# Editing a nanobody against a CdiI immunity domain protein

The target was a CdiI immunity protein domain-containing protein from Pseudomonadota, possibly one domain of a longer chain.

Target sequence: MRNDPAYLASLGELATLKNAIGAWFHQDAYLDFASDEDVWDDMFAGHDSEARQLLMAQIAALLQRSDDAIVGLWNSQAHSHTFASGAEARHFFGSMLEYFYGRGHVA

Starting nanobody: DVQLQESGGGLVQAGGSLRLSCAASGSFRIFVAVGWWRQAPGKEREFVARILITGSIKLADSVKGRFTISIDSAENTLALQMNRLKPEDTAVYYCFAFFLTDYWGQGTQVTVSS

In silico complex, binder last:
């Protein structure tokens, strides 16, 4: 189920990721947090084990999409700032995934 | 459900080279991380190398400059090129992949004689 095509297609909705972006990258996020990593730490802590894994899987799924789709998701959900290009948005989500993976795994 | 199969292990003299391969029953492109760990007799399994879906590569300090990790997308295989092998590299080498959970291969023995 978790690795079958039907389950992978359900990740296409990216609901966990969308909700997390909206909740943590609100208008005042960087008044409350000093850095991207501080936001990411709080975001990771705010999800249980199953949700953390789903969040990482949904970022991975997003990174398989076009630059335009990636920046579109960000712009539709986030209220803290926008990215000038899809390449910048891709880099941000890639950095976030790399950060979360390091929190969940020794290496 | 996901199956990983290592190949390419064997006996080699110190200073020699080996190339390990790992085949998956599904596409390597879906995994958040893929890589290699190893376990020597009487020791805990230790990290060797991994590739994240972002393309980011990490290698253990003990193998930097000697080992190279790569994915062949056309063949859907993960490879570990091991050069300048030392007796301390002797271990069972495990392919691993992460997507929602960890998946492990059965392991392949690498033995480096002095």
């Amino acid at each position: 189920m978790r690795n079958d095509p039907a389950y992978l297609a359900s990740l296409g909705e990216l609901a966990t990721l969308k909700n997390a972006i909206g909740a943590w990258f609100h208008q005042d996020a960087y008044l409350d947090f000093a850095s991207d990593e501080d936001v990411w730490d709080d975001m990771f802590a705010g999800h249980d084990s199953e949700a953390r894994q789903l969040l990482m899987a949904q970022i991975a799924a997003l990174l398989q999409r076009s630059d335009d789709a990636i920046v579109g998701l960000w712009n539709s959900q986030a209220h803290s700032h926008t990215f000038a290009s899809g390449a910048e948005a891709r880099h941000f989500f890639g950095s976030m995934l790399e950060y979360f993976y390091g929190r969940g795994h020794v290496a | 459900d996901v199956q990983l199969q290592e190949s390419g292990g064997g006996l080699v003299q110190a200073g020699g080279s080996l190339r390990l391969s790992c085949a998956a029953s599904g596409s390597f492109r879906i995994f958040v991380a893929v890589g290699w760990w190893r376990q020597a007799p009487g020791k805990e399994r230790e990290f060797v190398a991994r590739i994240l879906i972002t393309g980011s590569i990490k290698l253990a300090d003990s193998v930097k400059g000697r080992f190279t990790i790569s994915i062949d997308s056309a063949e859907n295989t993960l490879a570990l090129q091991m050069n300048r092998l030392k007796p301390e590299d002797t271990a069972v080498y495990y392919c691993f992949a992460f997507f929602l959970t960890d998946y492990w291969g059965q392991g392949t023995q690498v033995t480096v004689s002095s």

The site comprised helical target residues from Gln53 to Gln64 and from Gly94 to Tyr101, plus the loop residues His105, Val106 and Ala107. Numbering is sequential along each chain and follows no antibody scheme. All structures and binding effects here were inferred by computation, not observed. Each variant was built on and compared with the template, the best design up to that point.

## I30V + F98P + F99Y + Y103Q

With I30V + F98P + F99Y + Y103Q swapped in, the nanobody ended up a far weaker predicted binder. In the template, CDR3 Phe98 lay against target Met56, Tyr101 and His105, and Phe99 against Leu8 and Ala57. Ile30 also met target Leu8, while Tyr103 only grazed Asn3. The variant could not be placed reliably. Proline removes an aromatic face and constrains the backbone, making it a plausible cause, though it was not tested alone.

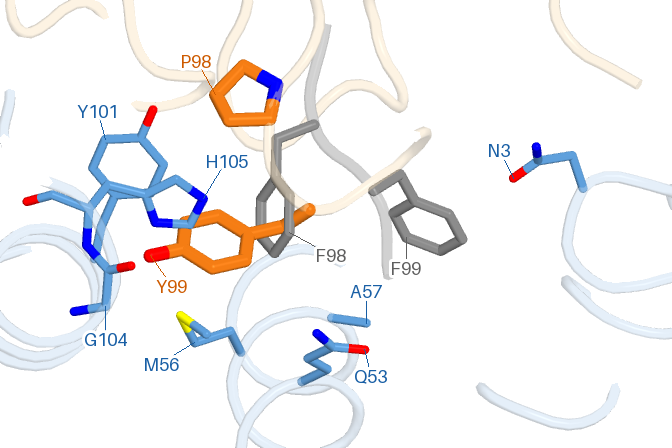
F99Y and F98P laid onto the template's pose near target Met56, Ala57, Tyr101 and His105, with old side chains gray, new ones orange and target residues blue. These views use one predicted model apiece and draw its polar contacts as dashes; the description keeps to bonds found in a majority of the models.

## R29G + A33G + T54I + K58R

The R29G + A33G + T54I + K58R variant lost predicted affinity. In CDR1, Gly29 gave up a marginal contact with target Gln64, and Gly33 scarcely reached Tyr101, where the alanine methyl had packed. In CDR2, Ile54 added target Leu63 to its Gly94 contact, Arg58 hydrogen-bonded to the Ala107 backbone, and Arg50 gained a salt bridge with Glu98. Lost packing or a loop loosened by glycines may have outweighed these additions.

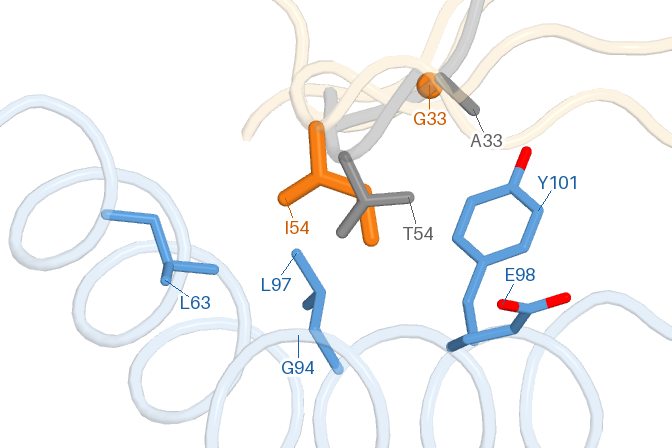
T54I and A33G with target Leu63, Gly94 and Tyr101.

## L52Y + S56D + D102T + Y103F

Under L52Y + S56D + D102T + Y103F, predicted affinity moved sharply downward, and no dependable pose emerged. CDR2 Leu52 had packed against target Glu98 and Tyr101, and Ser56 had hydrogen-bonded to Glu98. Aspartate would put a negative charge beside that glutamate, and tyrosine might crowd it. The two edited CDR3 residues had hardly met the target.

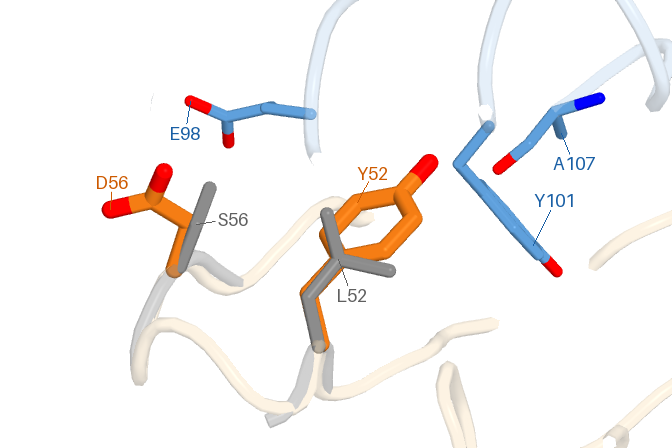
L52Y and S56D laid onto the template's pose near target Glu98 and Tyr101.

## R29S + F98Y

With R29S + F98Y made, binding was predicted to be better. Tyr98 kept the ring's contacts with target Met56, Tyr101 and His105, and added packing and a hydrogen bond with Gln53. Ser29 brushed target Gln64 as arginine had, while Phe99 left Leu8. A hydroxyl beside a polar amide offered a reasonable explanation, although the edits were not separated and the bond did not persist in later templates. This variant became the template.

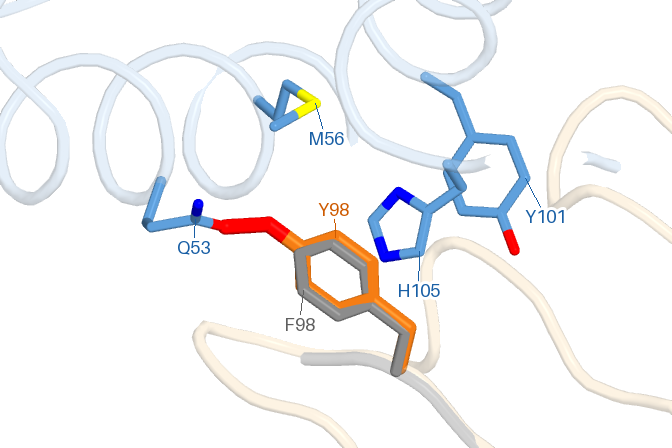
F98Y with target Gln53, Met56, Tyr101 and His105.

## K58I + L100W

The predicted outcome of K58I + L100W for target engagement was a large loss. CDR3 Leu100 had fitted against target Gln53, Leu54 and Ala57, whereas Lys58 only skimmed Val106 and Ala107. The variant had no credible pose, perhaps because tryptophan was too bulky for the leucine's place on the helix.

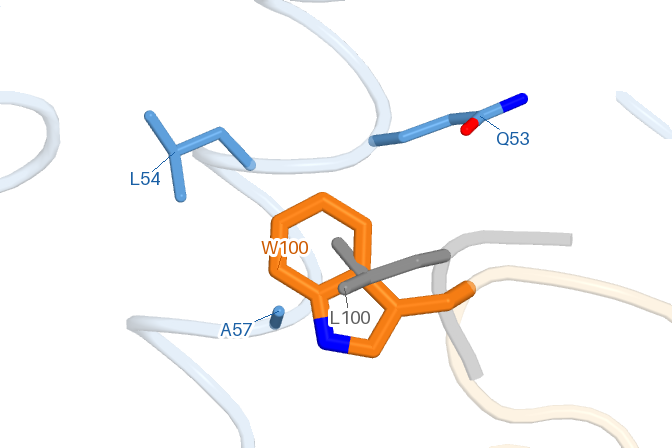
L100W with target Gln53, Leu54 and Ala57.

## I30K

Swapping in I30K left a nanobody predicted to bind about as well as the template. By now CDR1 Ile30 had no consistent target contact, and lysine made none either, which probably explained the tolerance for a charge. The edit was not kept at this stage.

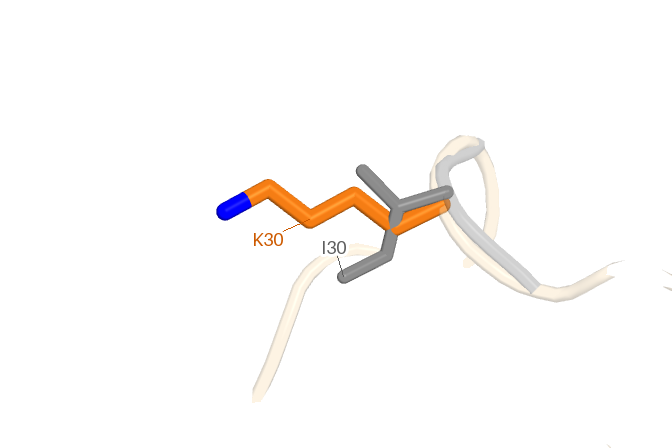
I30K, with no target residue close enough to draw.

## R50W

The R50W variant lost much of its predicted affinity. CDR2 Arg50 had hydrogen-bonded to the backbone of Ala107, the last residue of the target chain shown. With tryptophan, the complex could not be modelled with confidence. This single edit suggested that the position needed arginine's flexible reach and positive, hydrogen-donating tip, or had no room for a rigid indole.

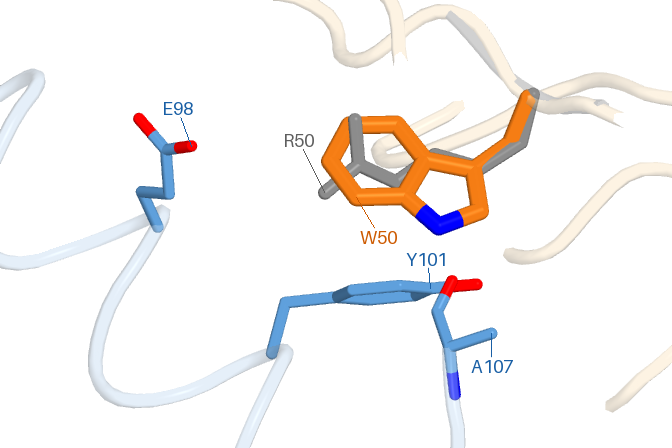
R50W laid onto the template's pose near target Glu98, Tyr101 and Ala107.

## A33V + I53V

Under A33V + I53V, computed affinity fell steeply. Val33 still packed against target Tyr101, while the shortened CDR2 Val53 kept Ala60 but lost Gln64. That modest change did not readily explain so large a drop, though a branched side chain at 33 may have fitted poorly against the target ring.

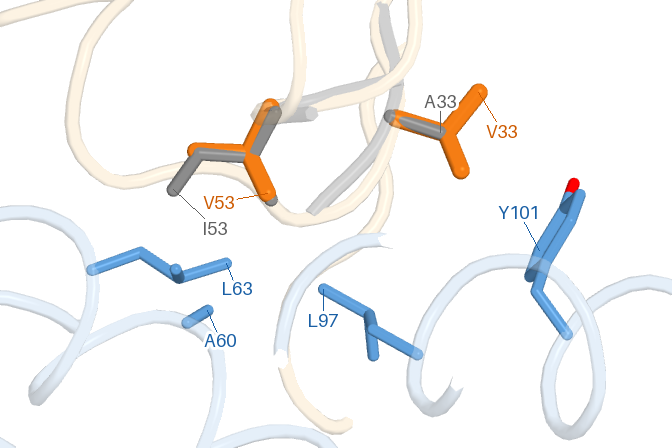
I53V and A33V near target Ala60 and Tyr101, with the old binder laid onto the new pose.

## F96Y + Y98T

With F96Y + Y98T made, binding was expected to be much poorer. Tyr98 had spanned target Gln53, Met56, Tyr101 and His105, but threonine only brushed His105. Binder position 96 stayed marginal. Trp37 also lost target Val106, and the hydrogen bond to Glu98 passed from Ser56 to Thr54. Removing the ring at 98 seemed the likeliest cause.

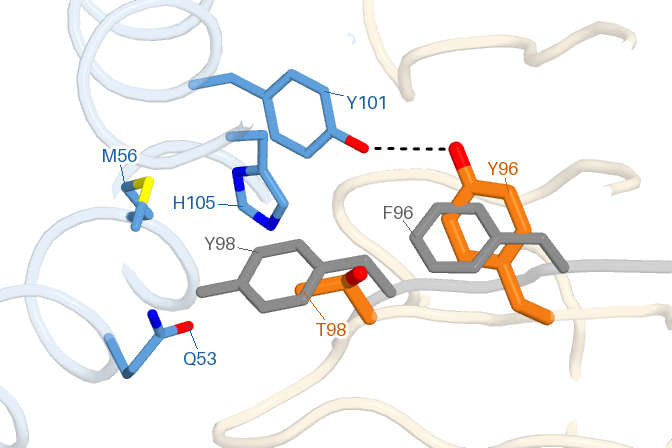
Y98T and F96Y with target Gln53, Met56, Tyr101 and His105.

## F31M

The modelled outcome of F31M was an improvement in engagement. Neither side chain at this CDR1 position touched the target consistently, and framework Trp37 lost its packing on target Val106. The contacts therefore did not explain the gain, and an effect on loop shape was only a possibility. Met31 joined the template.

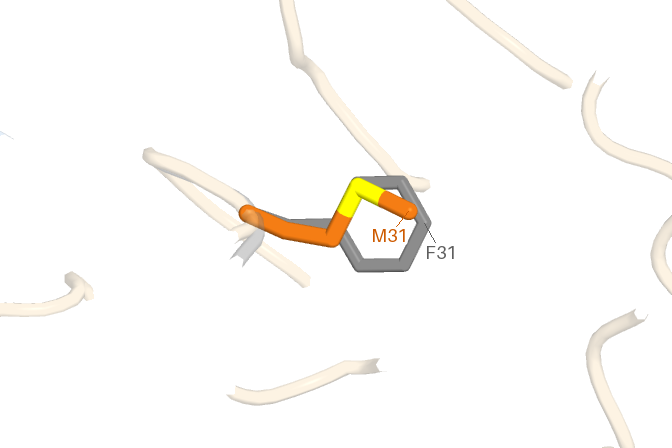
F31M, with no target residue near enough to show.

## Y98I + F99M

Swapping in Y98I + F99M gave a much weaker predicted binder, with no trustworthy pose. Tyr98 had covered target Met56, Tyr101 and His105, and Phe99 had rested on Ala57. Isoleucine is hydrophobic but lacks a broad, flat face, so the result again pointed toward a ring at 98, without excluding a cost from Met99.

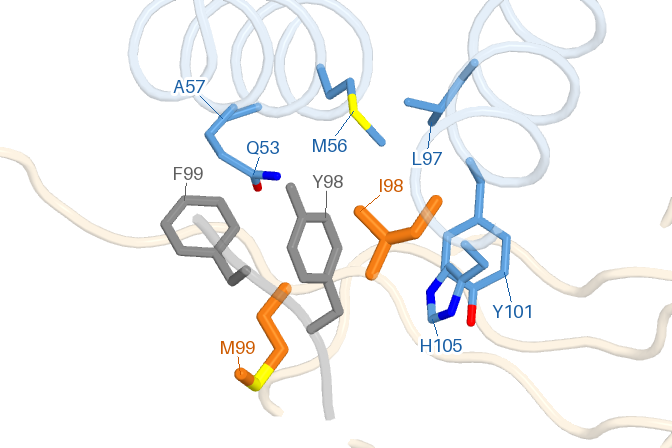
Y98I and F99M with target Met56, Ala57, Tyr101 and His105.

## F28L + I30K + F99L + T101Q

The F28L + I30K + F99L + T101Q variant gained predicted affinity. Leu99 preserved the packing on target Ala57, so that contact did not require a ring. Lys30 came just within reach of target Gln64, while binder positions 28 and 101 still made no stable contact. I30K alone had earlier been neutral, and the contacts singled out no cause. All four edits were carried forward.

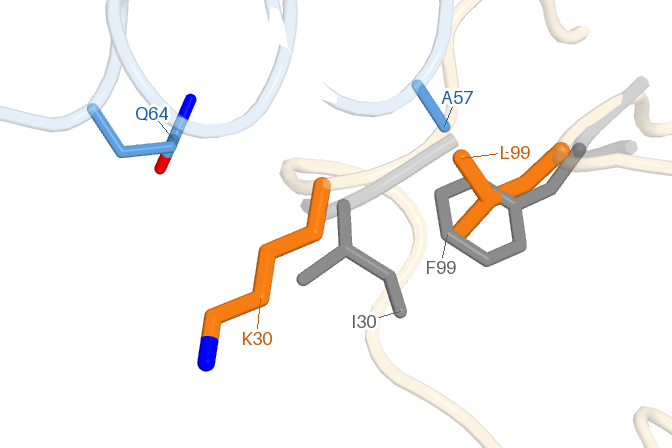
F99L and I30K with target Ala57 and Gln64.

## T54P

Under T54P, predicted affinity moved downward. CDR2 Thr54 had sat against target Gly94, whereas proline met Leu63. Binder Val32, Ile53 and Leu99 lost their packing on Leu97, Ala60 and Ala57, respectively. New contacts, including a salt bridge from Arg50 to target Glu98, did not compensate. Proline may have reshaped the loop and shifted the binder's seating.

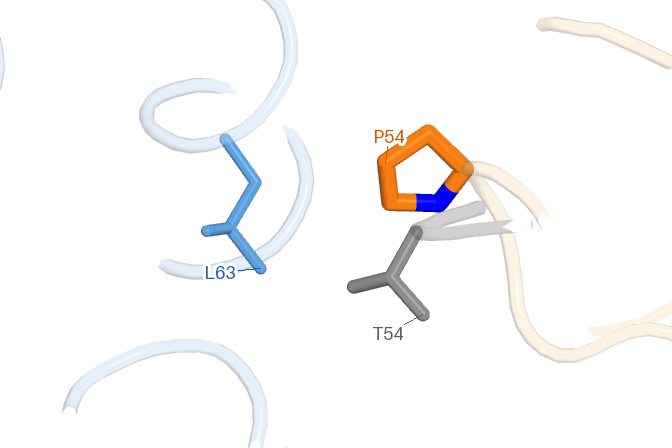
T54P beside target Leu63, with the old binder laid onto the new pose.

## S29A + L100I

With S29A + L100I made, binding was likely to be poorer, according to the prediction. Ala29 formed a backbone hydrogen bond to target Gln64, but Ile100 kept only Ala57, losing Gln53 and Leu54. Isoleucine branches closer to the backbone than leucine and apparently could not cover the same patch.

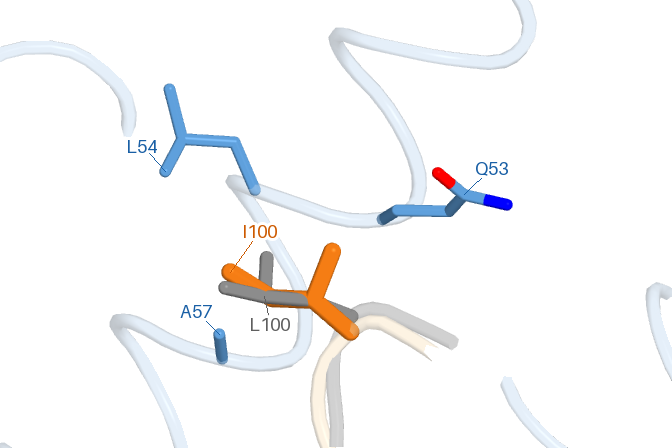
L100I with target Gln53, Leu54 and Ala57.

## F96W

The computed outcome of F96W was essentially no change in engagement. Both rings only grazed target Tyr101. Binder Ser29 and Lys30 engaged Gln64 more closely, while Val32 left Leu97 and Tyr98 left Tyr101, so the shifts may have cancelled. The template kept Phe96.

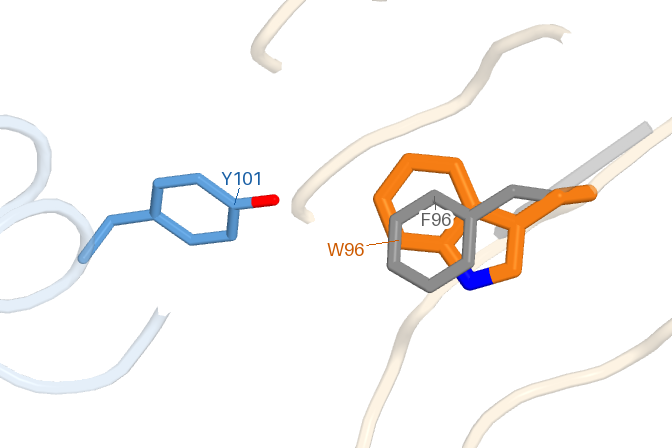
F96W beside target Tyr101.

## S29R + K30S + M31S + L52F

Swapping in S29R + K30S + M31S + L52F produced a weaker predicted binder. Arg29 and Ser30 engaged target Gln64, Ser31 made no lasting contact, and Phe52 added Leu97 to its Glu98 and Tyr101 contacts. Arg50 paired with target Glu98, but Leu100 lost Leu54. That loss, or the replacement of the previously favorable Met31, may have mattered more than the additions.

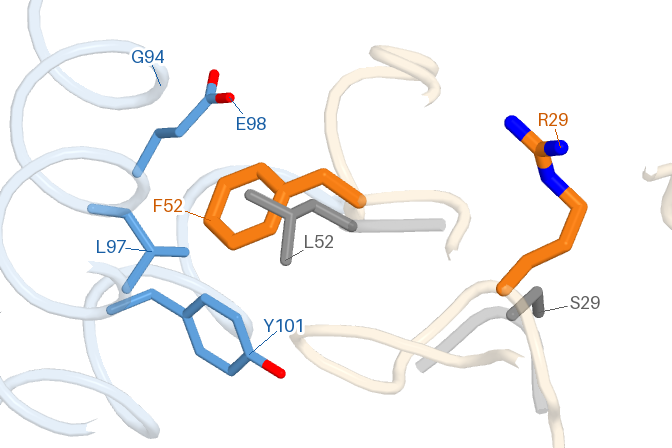
L52F and S29R, with target Leu97, Glu98 and Tyr101.

## R50D + L52I + S56G + Y98F

The R50D + L52I + S56G + Y98F variant suffered a large loss of predicted affinity. Asp50 hydrogen-bonded to target Tyr101 instead of the Ala107 backbone, and Gly56 lost the bond to Glu98, although Thr54 formed one. Ile52 and Phe98 retained their predecessors' packing. Charge reversal at 50, near the acidic target Glu98, was the leading suspect but was not isolated.

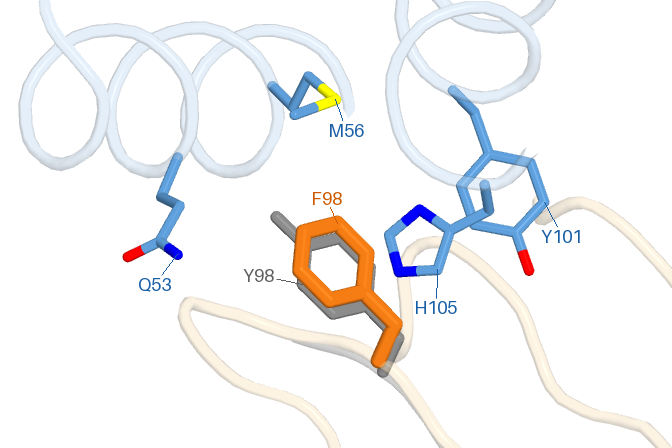
Y98F with target Gln53, Met56, Tyr101 and His105.

## The final design

The best design carried F28L + R29S + I30K + F31M + F98Y + F99L + T101Q. It was predicted to bind far better than the starting nanobody, with a confidently modelled interface.

Final sequence: DVQLQESGGGLVQAGGSLRLSCAASGSLSKMVAVGWWRQAPGKEREFVARILITGSIKLADSVKGRFTISIDSAENTLALQMNRLKPEDTAVYYCFAYLLQDYWGQGTQVTVSS

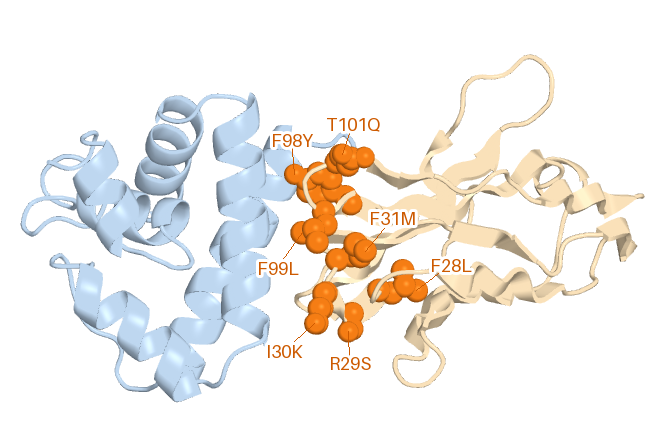
The whole final complex, with the target pale blue, the binder pale orange and side chains that differ from the start as orange spheres.

## What the predictions favored

In CDR3, the predictions favored an aromatic ring at 98, tyrosine in the best design, against target Met56, Tyr101 and His105. Leucine sufficed at 99 over target Ala57, and Leu100 best covered Gln53, Leu54 and Ala57.

In CDR2, they favored Arg50 bonding to the target's Ala107 backbone and Ser56 bonding to Glu98. Between them, Leu52 packed on target Glu98 and Tyr101, Ile53 on Ala60 and Gln64, and Thr54 on Gly94. Small hydrophobic Val32 and Ala33 met target Tyr101, and framework Phe47 met Ala107. Binder positions 28 to 31 made little direct contact yet were worth varying, as Met31 showed.

Tryptophan at 50 and proline at 54 were unfavorable on their own. Evidence from combined edits also argued against acidic residues near target Glu98, aromatic residues at 52, resizing Ala33, removing the ring at 98 and replacing Leu100. Extra hydrogen bonds or salt bridges did not ensure better predicted binding when existing packing was lost.